A phenylalanine sits on a helix of Pcc1, a transcription factor from Nitrososphaeria, offering an oily foothold in a largely polar site. Nearby are a strand carrying two glutamates and a loop that mixes prolines with charged residues. This surface is the target, and the binder is a 126-residue nanobody. Structures and binding changes alike come from computer prediction, not from lab measurements.

Target sequence: MQKDPDICIDTKIVIECKDEKDVQTIFKTLNPDNKEFPKGLEMEVQTNRTQFLLKVAFRDNNGEKNNINTLINTIEEIMEHIAIIKEVTKID

Starting nanobody: QVQLVESGGGLVQAGGSLRLSCAVSGRTFSLIAAGWFRQAPGKEREFVATILWNGDDTLYADSVKGRFTISRDTAKNMVFLQMNSLKIEDTALYYCAVSNRFRRRGGGWNFPMDYWGQGTQVTVSS

Predicted structure:
């Protein structure tokens, strides 16, 4: 019996900030916590000088149907938080 | 780059205490987290504790909860591990490590460590 191929999606977003302080400000809005991250998703955050790097990966979790929509919603929520912080702190 | 130097290891009797220190130097502004790991002879390196570089959030291995406390002084670029109520099974080479990344999956988070120290030996005797 042949199984249908699963979908794997990797998203990389790079945000260039004017200085290292602004990068740390954005990271603090996305601080790690103990809340459960959505099934099938992995997130990695990296800071490097003036860059904030966000990777969100979707991996199949045995046929859960809505994982792509969950990926999109998760990315939208993250970007909304970043946009709000940039407006409040005047980060370009 | 980033360099780490551990100190404070030694020989201690079971039930005793030690405080490990880690001096972090180099390009530290991009650091997100620090941690302590340990490796006993013949075993794989295991997680002990992590702390956010610029925050208060901590995570401990179950085997050390309530006995070990991780802390840091970011103004001095120092990371500490206070070890109380030491047991013979705590005997290991203890490593300090730091990361400019964090990763989330499910209900947990971890920090893939980017820079490692050479380790300091802790030996607990009966």
């Amino acid at each position: 019996m042949q199984k249908d191929p699963d979908i794997c999606i990797d998203t990389k977003i790079v945000i260039e900030c004017k200085d290292e302080k602004d990068v740390q400000t954005i990271f603090k809005t996305l601080n790690p916590d103990n809340k459960e991250f959505p099934k099938g998703l992995e997130m990695e955050v990296q800071t490097n000088r003036t860059q904030f790097l966000l990777k969100v990966a979707f991996r199949d979790n045995n046929g859960e149907k809505n994982n792509i929509n969950t990926l999109i919603n998760t990315i939208e929520e993250i970007m909304e938080h970043i946009a709000i912080i940039k407006e409040v702190t005047k980060i370009d | 780059q980033v360099q780490l130097v551990e100190s404070g290891g030694g020989l201690v009797q079971a039930g005793g205490s030690l405080r490990l220190s880690c001096a972090v130097s180099g390009r530290t502004f991009s650091l997100i987290a620090a941690g302590w790991f340990r490796q006993a002879p013949g075993k794989e390196r295991e997680f002990v504790a992590t702390i956010l570089w610029n925050g208060d959030d901590t995570l401990y291995a179950d085997s050390v909860k309530g006995r070990f406390t991780i802390s840091r002084d970011t103004a001095k670029n120092m990371v500490f591990l206070q070890m109380n109520s030491l047991k013979i099974e705590d005997t290991a080479l203890y490593y300090c490590a730091v990361s400019n990344r964090f990763r989330r999956r499910g209900g947990g988070w971890n920090f893939p460590m980017d820079y490692w120290g050479q380790g300091t030996q802790v030996t607990v005797s009966s």

Residues are numbered sequentially along each chain, not by an antibody scheme. At the start, the nanobody's third binding loop, CDR3, runs along the target strand, with Asn100, Phe102 and Arg104 pairing backbone to backbone with target Thr47, Val45 and Met43. Binder Phe102 also rests on that helical phenylalanine, target Phe27. CDR1 reaches the helix and the end of the strand, while CDR2 touches the loop.

Each step edits the template, meaning the best nanobody so far.

## Step 1: Positions 52 and 104

With Leu52→Arg/Arg104→Gln, the predicted interface is worse than the template's. Leu52 in CDR2 ordinarily lies against target Pro32, while Arg104 forms a salt bridge with target Asp33 and leans on target Phe37 and Met43. The variant cannot be placed reliably on the target, so there are no new contacts to explain the loss, and neither edit can be singled out.

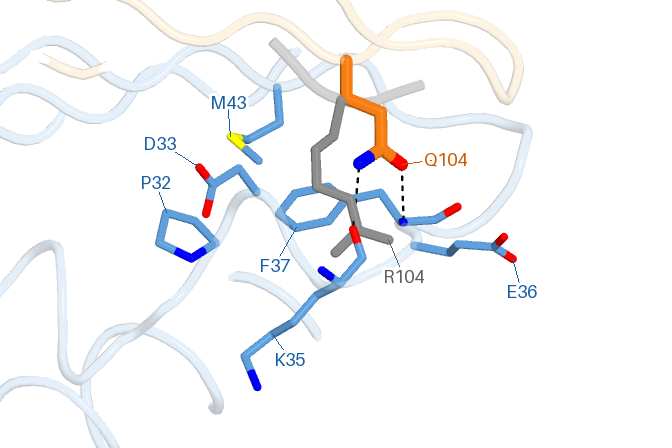
Arg104→Gln, with the old side chain in gray, the new one in orange, and target residues including Asp33, Phe37 and Met43 in blue. Dashes in these pictures mark polar contacts in a single prediction; some don't hold up in repeat predictions, and the text doesn't count them.

## Step 2: Positions 27, 100 and 105

Arg27→Met/Asn100→Tyr/Arg105→Asn is predicted to be unfavorable. Methionine removes a CDR1 positive charge beside target Arg49, but the other edits replace a side chain that hydrogen-bonds to the backbone of target Thr47 and an arginine paired with target Glu42. No dependable binding arrangement emerges. One possibility is that tyrosine is too bulky so near the strand.

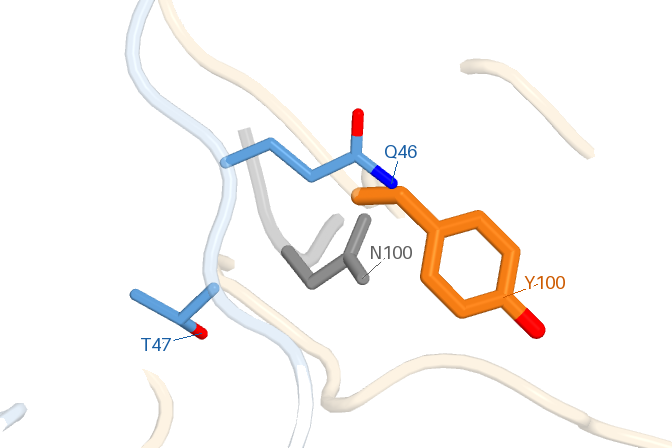
Asn100→Tyr beside target Gln46 and Thr47.

## Step 3: Positions 30, 100 and 105

With Ser30→Asp/Asn100→Tyr/Arg105→Phe, the binder is expected to hold the target less firmly. The template's Ser30 and Asn100 use small polar side chains to bond to the target backbone at Arg49 and Thr47. Both are replaced, and phenylalanine cannot form a salt bridge with target Glu42. The variant's placement is too uncertain to tell which change matters.

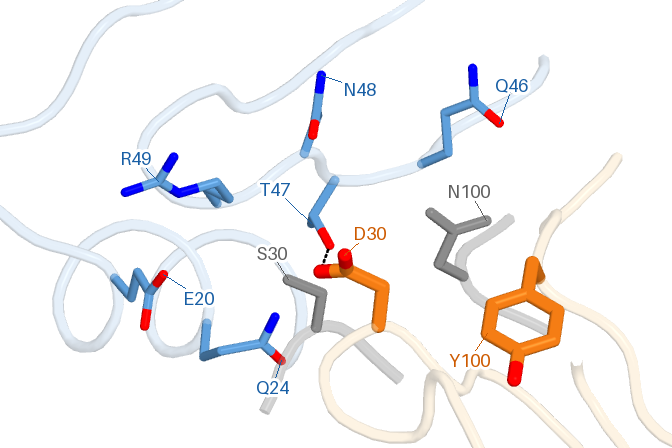
Ser30→Asp/Asn100→Tyr near target Gln46, Thr47, Asn48 and Arg49.

## Step 4: Positions 101 and 111

The Arg101→Asn/Phe111→Gln variant underperforms the template in predicted binding. These CDR3 edits remove a charge that pairs with target Glu44 and a ring that rests on target Pro32. Neutral amides seem poor substitutes for either, though the modelled complex is too unsettled to show what they do.

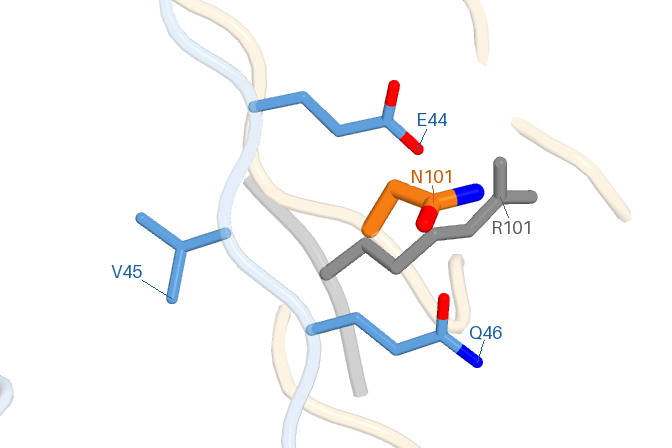
Arg101→Asn beside target Glu44, Val45 and Gln46.

## Step 5: Positions 29 and 104

Phe29→Ser/Arg104→Gln gives a better predicted interface than the template's. In CDR1, a ring pressed against target Glu20 becomes a hydroxyl that hydrogen-bonds to it, plausibly a better partner for a carboxylate. Gln104 gives up the salt bridge to target Asp33 but keeps the packing on target Phe37 and the backbone pairing with target Met43.

Elsewhere, binder Leu31 and Asn100 gain backbone hydrogen bonds to target Gln24 and Thr47. Gln104 also appears in the weaker variant of step 1, so the edits that accompany it matter. Both edits enter the template.

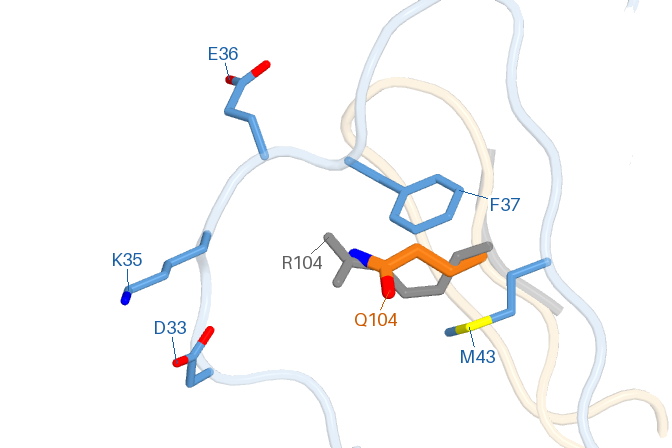
Arg104→Gln among target Asp33, Lys35, Phe37 and Met43.

## Step 6: Positions 100 and 101

Asn100→Thr/Arg101→Leu is computed to be strongly unfavorable. Asn100 grips target Thr47 through both backbone and side chain, while Arg101 pairs with target Glu44 and lies along target Gln46. The variant finds no convincing position, perhaps because threonine's shorter reach and leucine's lack of charge loosen this stretch of the pairing.

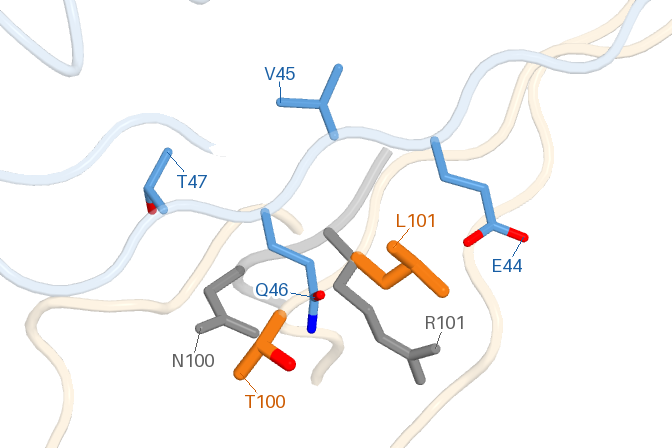
Asn100→Thr/Arg101→Leu along the target strand from Glu44 to Thr47.

## Step 7: Positions 29, 102 and 106

With Ser29→Asn/Phe102→Leu/Gly106→Thr, the modelled binder holds the target less firmly. Asn29 still bonds to target Glu20 but loses the backbone bond to target Gln24. Leu102 keeps target Phe27 and Pro32 but no longer packs against target Met43 and Val45, suggesting that it fills the hydrophobic patch less completely. Thr106, like the glycine before it, only grazes the target loop.

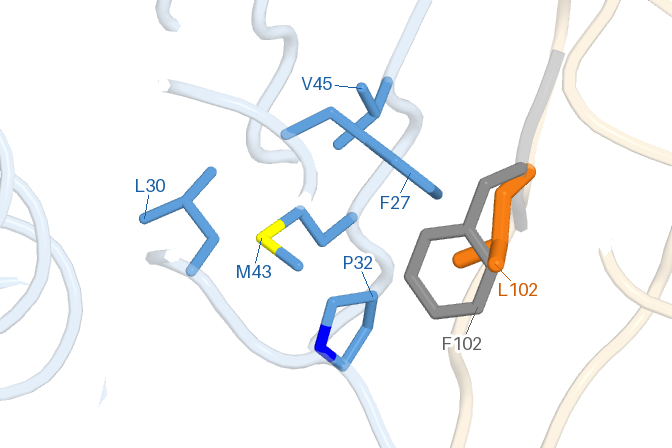
Phe102→Leu among target Phe27, Pro32, Met43 and Val45.

## Step 8: Positions 101 and 106

The Arg101→Tyr/Gly106→Asp variant falls far short of the template in predicted binding. Tyrosine removes the positive partner of target Glu44, and aspartate adds a negative charge where a flexible glycine skims target Phe37 and Pro38. That shift may suit an acidic strand badly, but there is no trustworthy structure to confirm it.

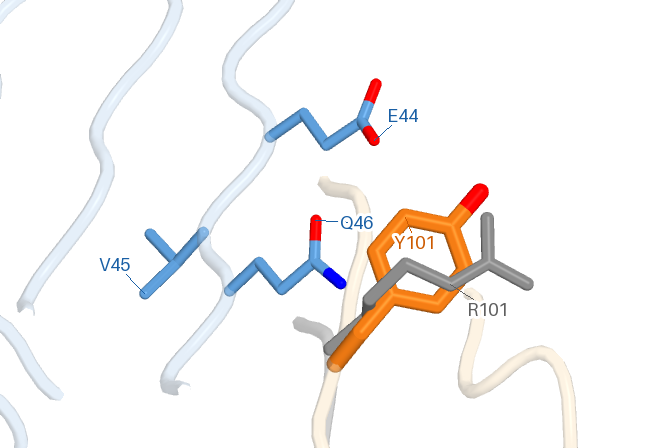
Arg101→Tyr beside target Glu44, Val45 and Gln46.

## Step 9: Positions 29 and 54

The interface computed for Ser29→Asn/Asn54→Tyr is worse than the template's. Asn29 preserves serine's bonds to target Glu20 and Gln24. In CDR2, however, Asn54's hydrogen bonds to target Gln24 and Lys28 give way to a ring that simply rests on the glutamine. Binder Leu31 and Asn100 also lose backbone bonds, so a thinner polar network may be the cause.

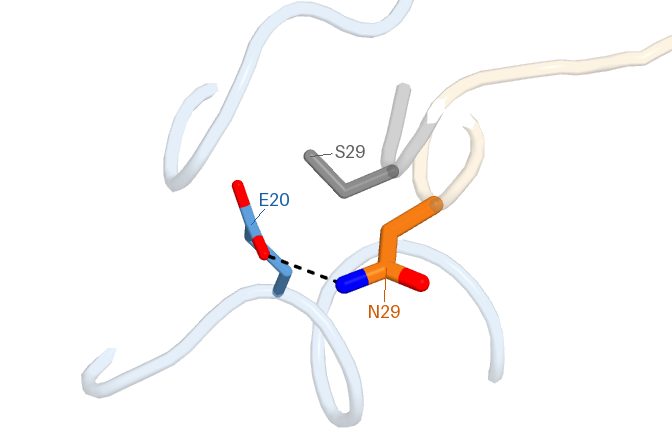
Ser29→Asn next to target Glu20.

## Step 10: Positions 100 and 101 again

Asn100→Thr/Arg101→Phe is strongly unfavorable in the prediction. A ring could in principle lie along target Gln46 as arginine does, but it cannot replace the salt bridge to target Glu44. As in step 6, no reliable complex results. Both variants carry Thr100, so the fault could lie at either position.

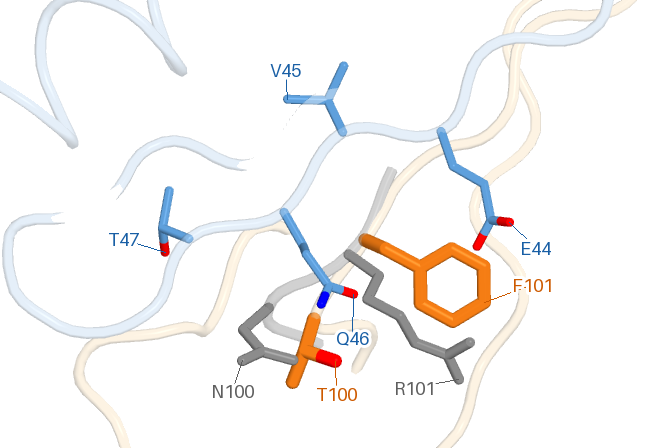
Asn100→Thr/Arg101→Phe along the target strand from Glu44 to Thr47.

## Step 11: Positions 30 and 107

With Ser30→Asn/Gly107→Ser, the binder is predicted to hold the target more firmly. Asn30 keeps serine's hydrogen bonds and adds packing against target Thr47, Asn48 and Arg49, although binder Ile32 loses its contact with that threonine. Ser107 merely brushes the target loop, where glycine has no steady contact. The fuller fit at position 30 is the more visible explanation, but the edits are not tested apart. Both join the template.

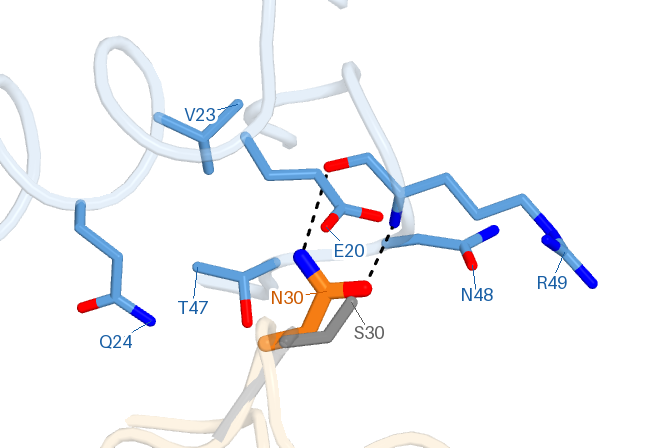
Ser30→Asn beside target Thr47, Asn48 and Arg49.

## Step 12: Positions 29 and 103

The Ser29→Asn/Arg103→Tyr variant roughly matches the template in predicted binding. Asn29 reproduces serine's contacts, while position 103 trades a salt bridge with target Glu44 for a hydrogen bond and packing with target Glu42. The exchange appears about even, and the template stays as it is.

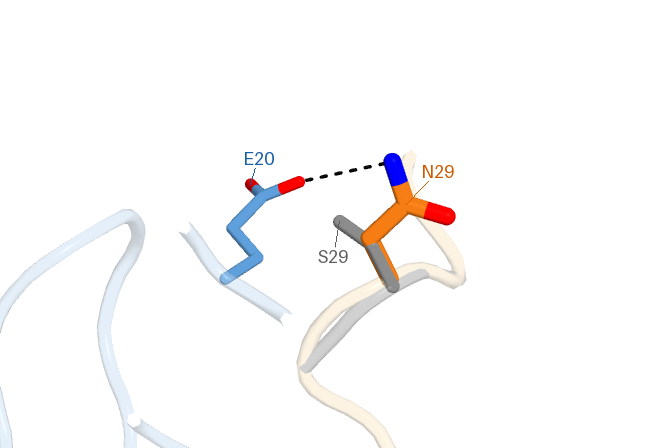
Ser29→Asn beside target Glu20.

## Step 13: Positions 27 and 111

Arg27→Lys/Phe111→Met yields a poorer predicted interface than the template's. Lysine keeps the salt bridge that binder Arg27 now makes with target Glu20. It escapes the like charge of target Arg49 but also stops packing against it. Met111 loses even the faint contact with target Phe27. Together, the lost contacts may outweigh any relief from repulsion.

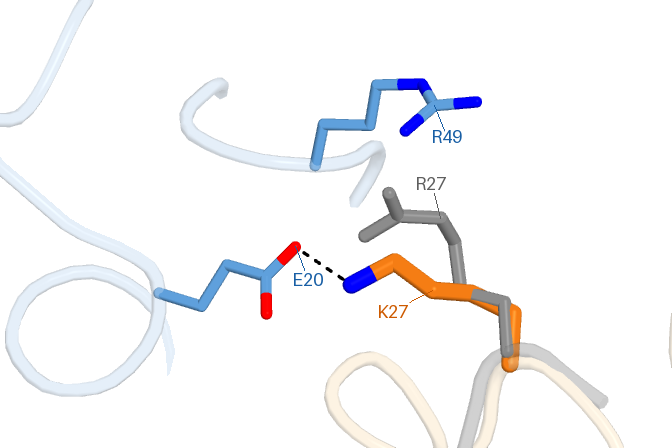
Arg27→Lys with target Glu20 and Arg49.

## Step 14: Positions 54 and 111

Asn54→Asp/Phe111→Trp is expected to be unfavorable. Asp54 gains a salt bridge with target Lys28, and Trp111 reaches target Pro32 where phenylalanine only skims target Phe27. These gains do not explain the result. The likelier clue is Asn54's hydrogen bond to target Gln24, which disappears here as it does in step 9.

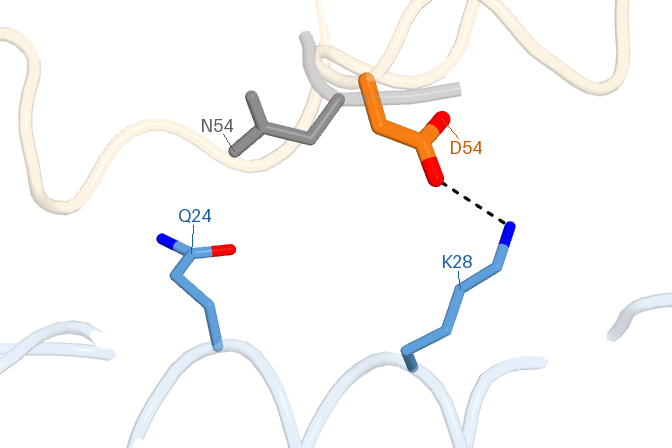
Asn54→Asp with target Gln24 and Lys28.

## Step 15: Positions 57 and 100

With Asp57→Asn/Asn100→Lys, the binder's predicted hold is far weaker. Asp57 in CDR2 has no lasting target contact in the template, whereas Asn100 is closely bonded to target Thr47. The variant's position cannot be pinned down, but a reasonable inference is that lysine, like tyrosine and threonine, cannot reproduce the short amide's fit.

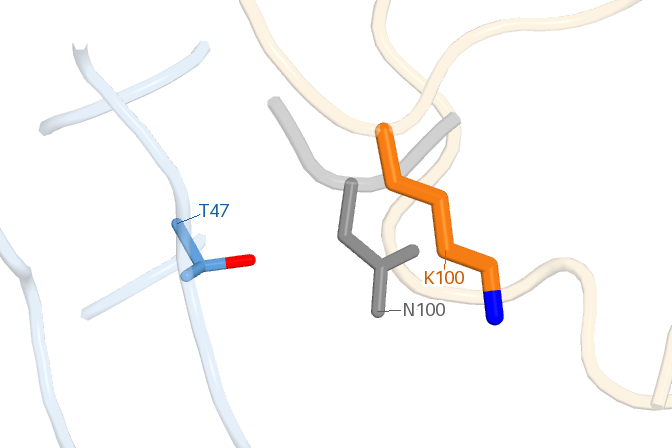
Asn100→Lys beside target Thr47.

## Step 16: Positions 29 and 102

The Ser29→Tyr/Phe102→Ile variant trails the template in computed binding. Tyr29 puts a ring back against target Glu20 and loses the hydrogen bonds to it and to target Gln24. Ile102 keeps the backbone pairing and touches target Phe27 and Val45 but, like leucine earlier, misses target Met43. Either loss could contribute.

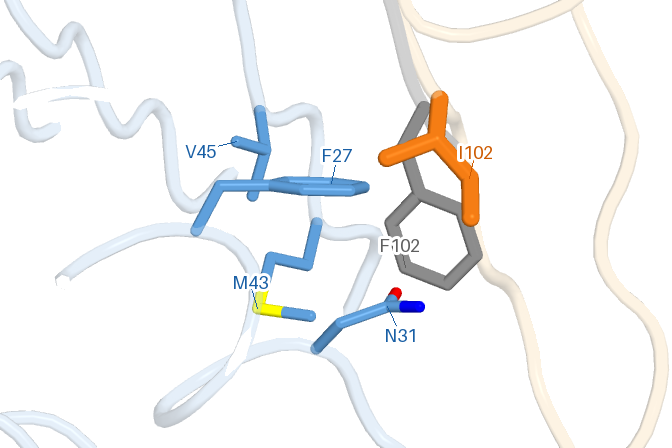
Phe102→Ile among target Phe27, Asn31, Met43 and Val45.

## Step 17: Positions 30, 104 and 107

The modelled interface for Asn30→Gln/Gln104→Ile/Ser107→Arg is far worse than the template's. Gln30 is just one carbon longer than asparagine, yet retains only the backbone bond to target Thr47. Ile104 packs against target Phe37 and Met43 but cannot make glutamine's hydrogen bond to the backbone of target Lys35. A new salt bridge from Arg107 to target Glu36 evidently does not compensate.

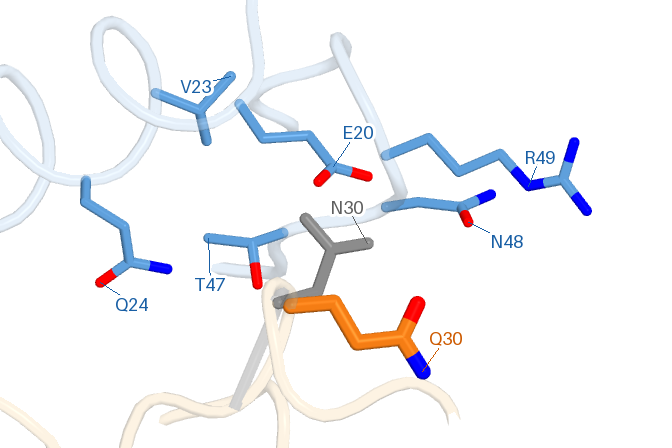
Asn30→Gln near target Thr47, Asn48 and Arg49.

## Step 18: Positions 32, 52 and 111

Ile32→Leu/Leu52→Arg/Phe111→Tyr is predicted to be favorable. Leu32 in CDR1 stays on target Phe27 and also reaches target Thr47. The other two positions previously make only glancing contact. Now Arg52 hydrogen-bonds to target Asn31 and forms a salt bridge with target Asp33, while Tyr111 lays its ring on target Phe27 and bonds to the same aspartate.

Arg52 is also part of the weaker variant in step 1, so its value may depend on its neighbors. All three edits are carried forward.

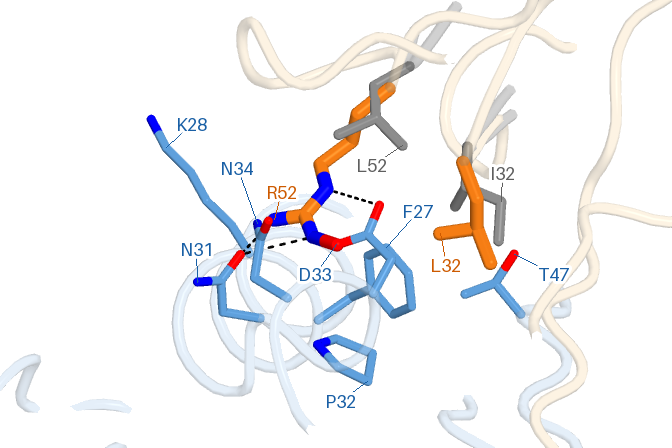
Ile32→Leu/Leu52→Arg with target Phe27, Asn31, Asp33 and Thr47.

## Step 19: Positions 27, 31 and 52

With Arg27→Trp/Leu31→Gln/Arg52→His, the binder is expected to hold the target far less firmly. None of the new residues keeps a steady contact. The salt bridges to target Glu20 and Asp33 vanish, as might be expected when tryptophan and a mostly neutral histidine replace arginines, and position 31 loses its backbone bond to target Gln24. Binder Arg103 gains a salt bridge with target Glu42, apparently too little in return.

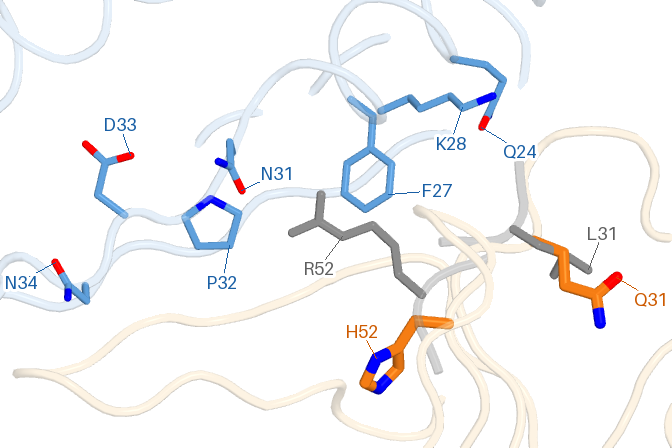
Leu31→Gln/Arg52→His with target Gln24, Phe27, Asn31 and Asp33.

## What this target wants

The best design is the template from step 18, with predicted binding far better than at the start. It carries Phe29→Ser/Ser30→Asn/Ile32→Leu/Leu52→Arg/Arg104→Gln/Gly107→Ser/Phe111→Tyr, and its interface is modelled with moderate confidence.

Final nanobody: QVQLVESGGGLVQAGGSLRLSCAVSGRTSNLLAAGWFRQAPGKEREFVATIRWNGDDTLYADSVKGRFTISRDTAKNMVFLQMNSLKIEDTALYYCAVSNRFRQRGSGWNYPMDYWGQGTQVTVSS

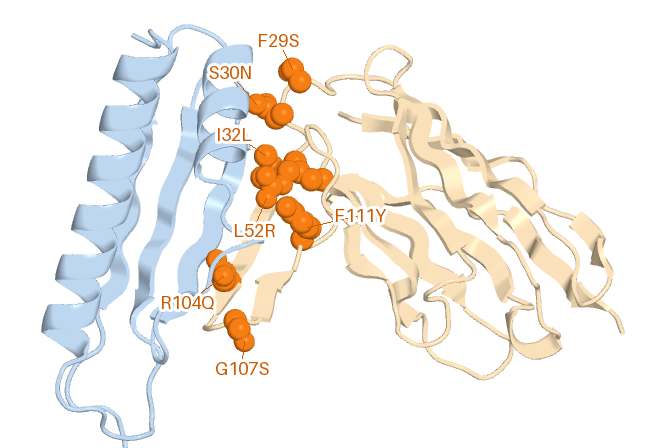
The whole final complex, with the target in pale blue, the binder in pale orange, and side chains that differ from the start as orange spheres.

Because the edits come in groups, preferences at single positions are inferences. Above all, the predictions favor a CDR3 that pairs with the target strand. It has a short amide at 100 for target Thr47, arginine at 101 for target Glu44, and phenylalanine at 102 to span target Phe27 and Met43. Glutamine at 104 lies on target Phe37 while bonding to the loop backbone. Position 103 seems more forgiving.

Around that core, the predictions favor arginine at 27 and a small polar residue at 29 for target Glu20, asparagine at 30 for the end of the strand, and asparagine at 54 for target Gln24. Binder Leu32 and Tyr111 add cover for target Phe27, while Arg52 and the same tyrosine serve target Asp33.

They disfavor replacing binder Asn100 or Arg101, shrinking Phe102 to an aliphatic side chain, putting a ring at 29 or lengthening Asn30. They also caution against giving up well-placed hydrogen bonds in exchange for a new salt bridge.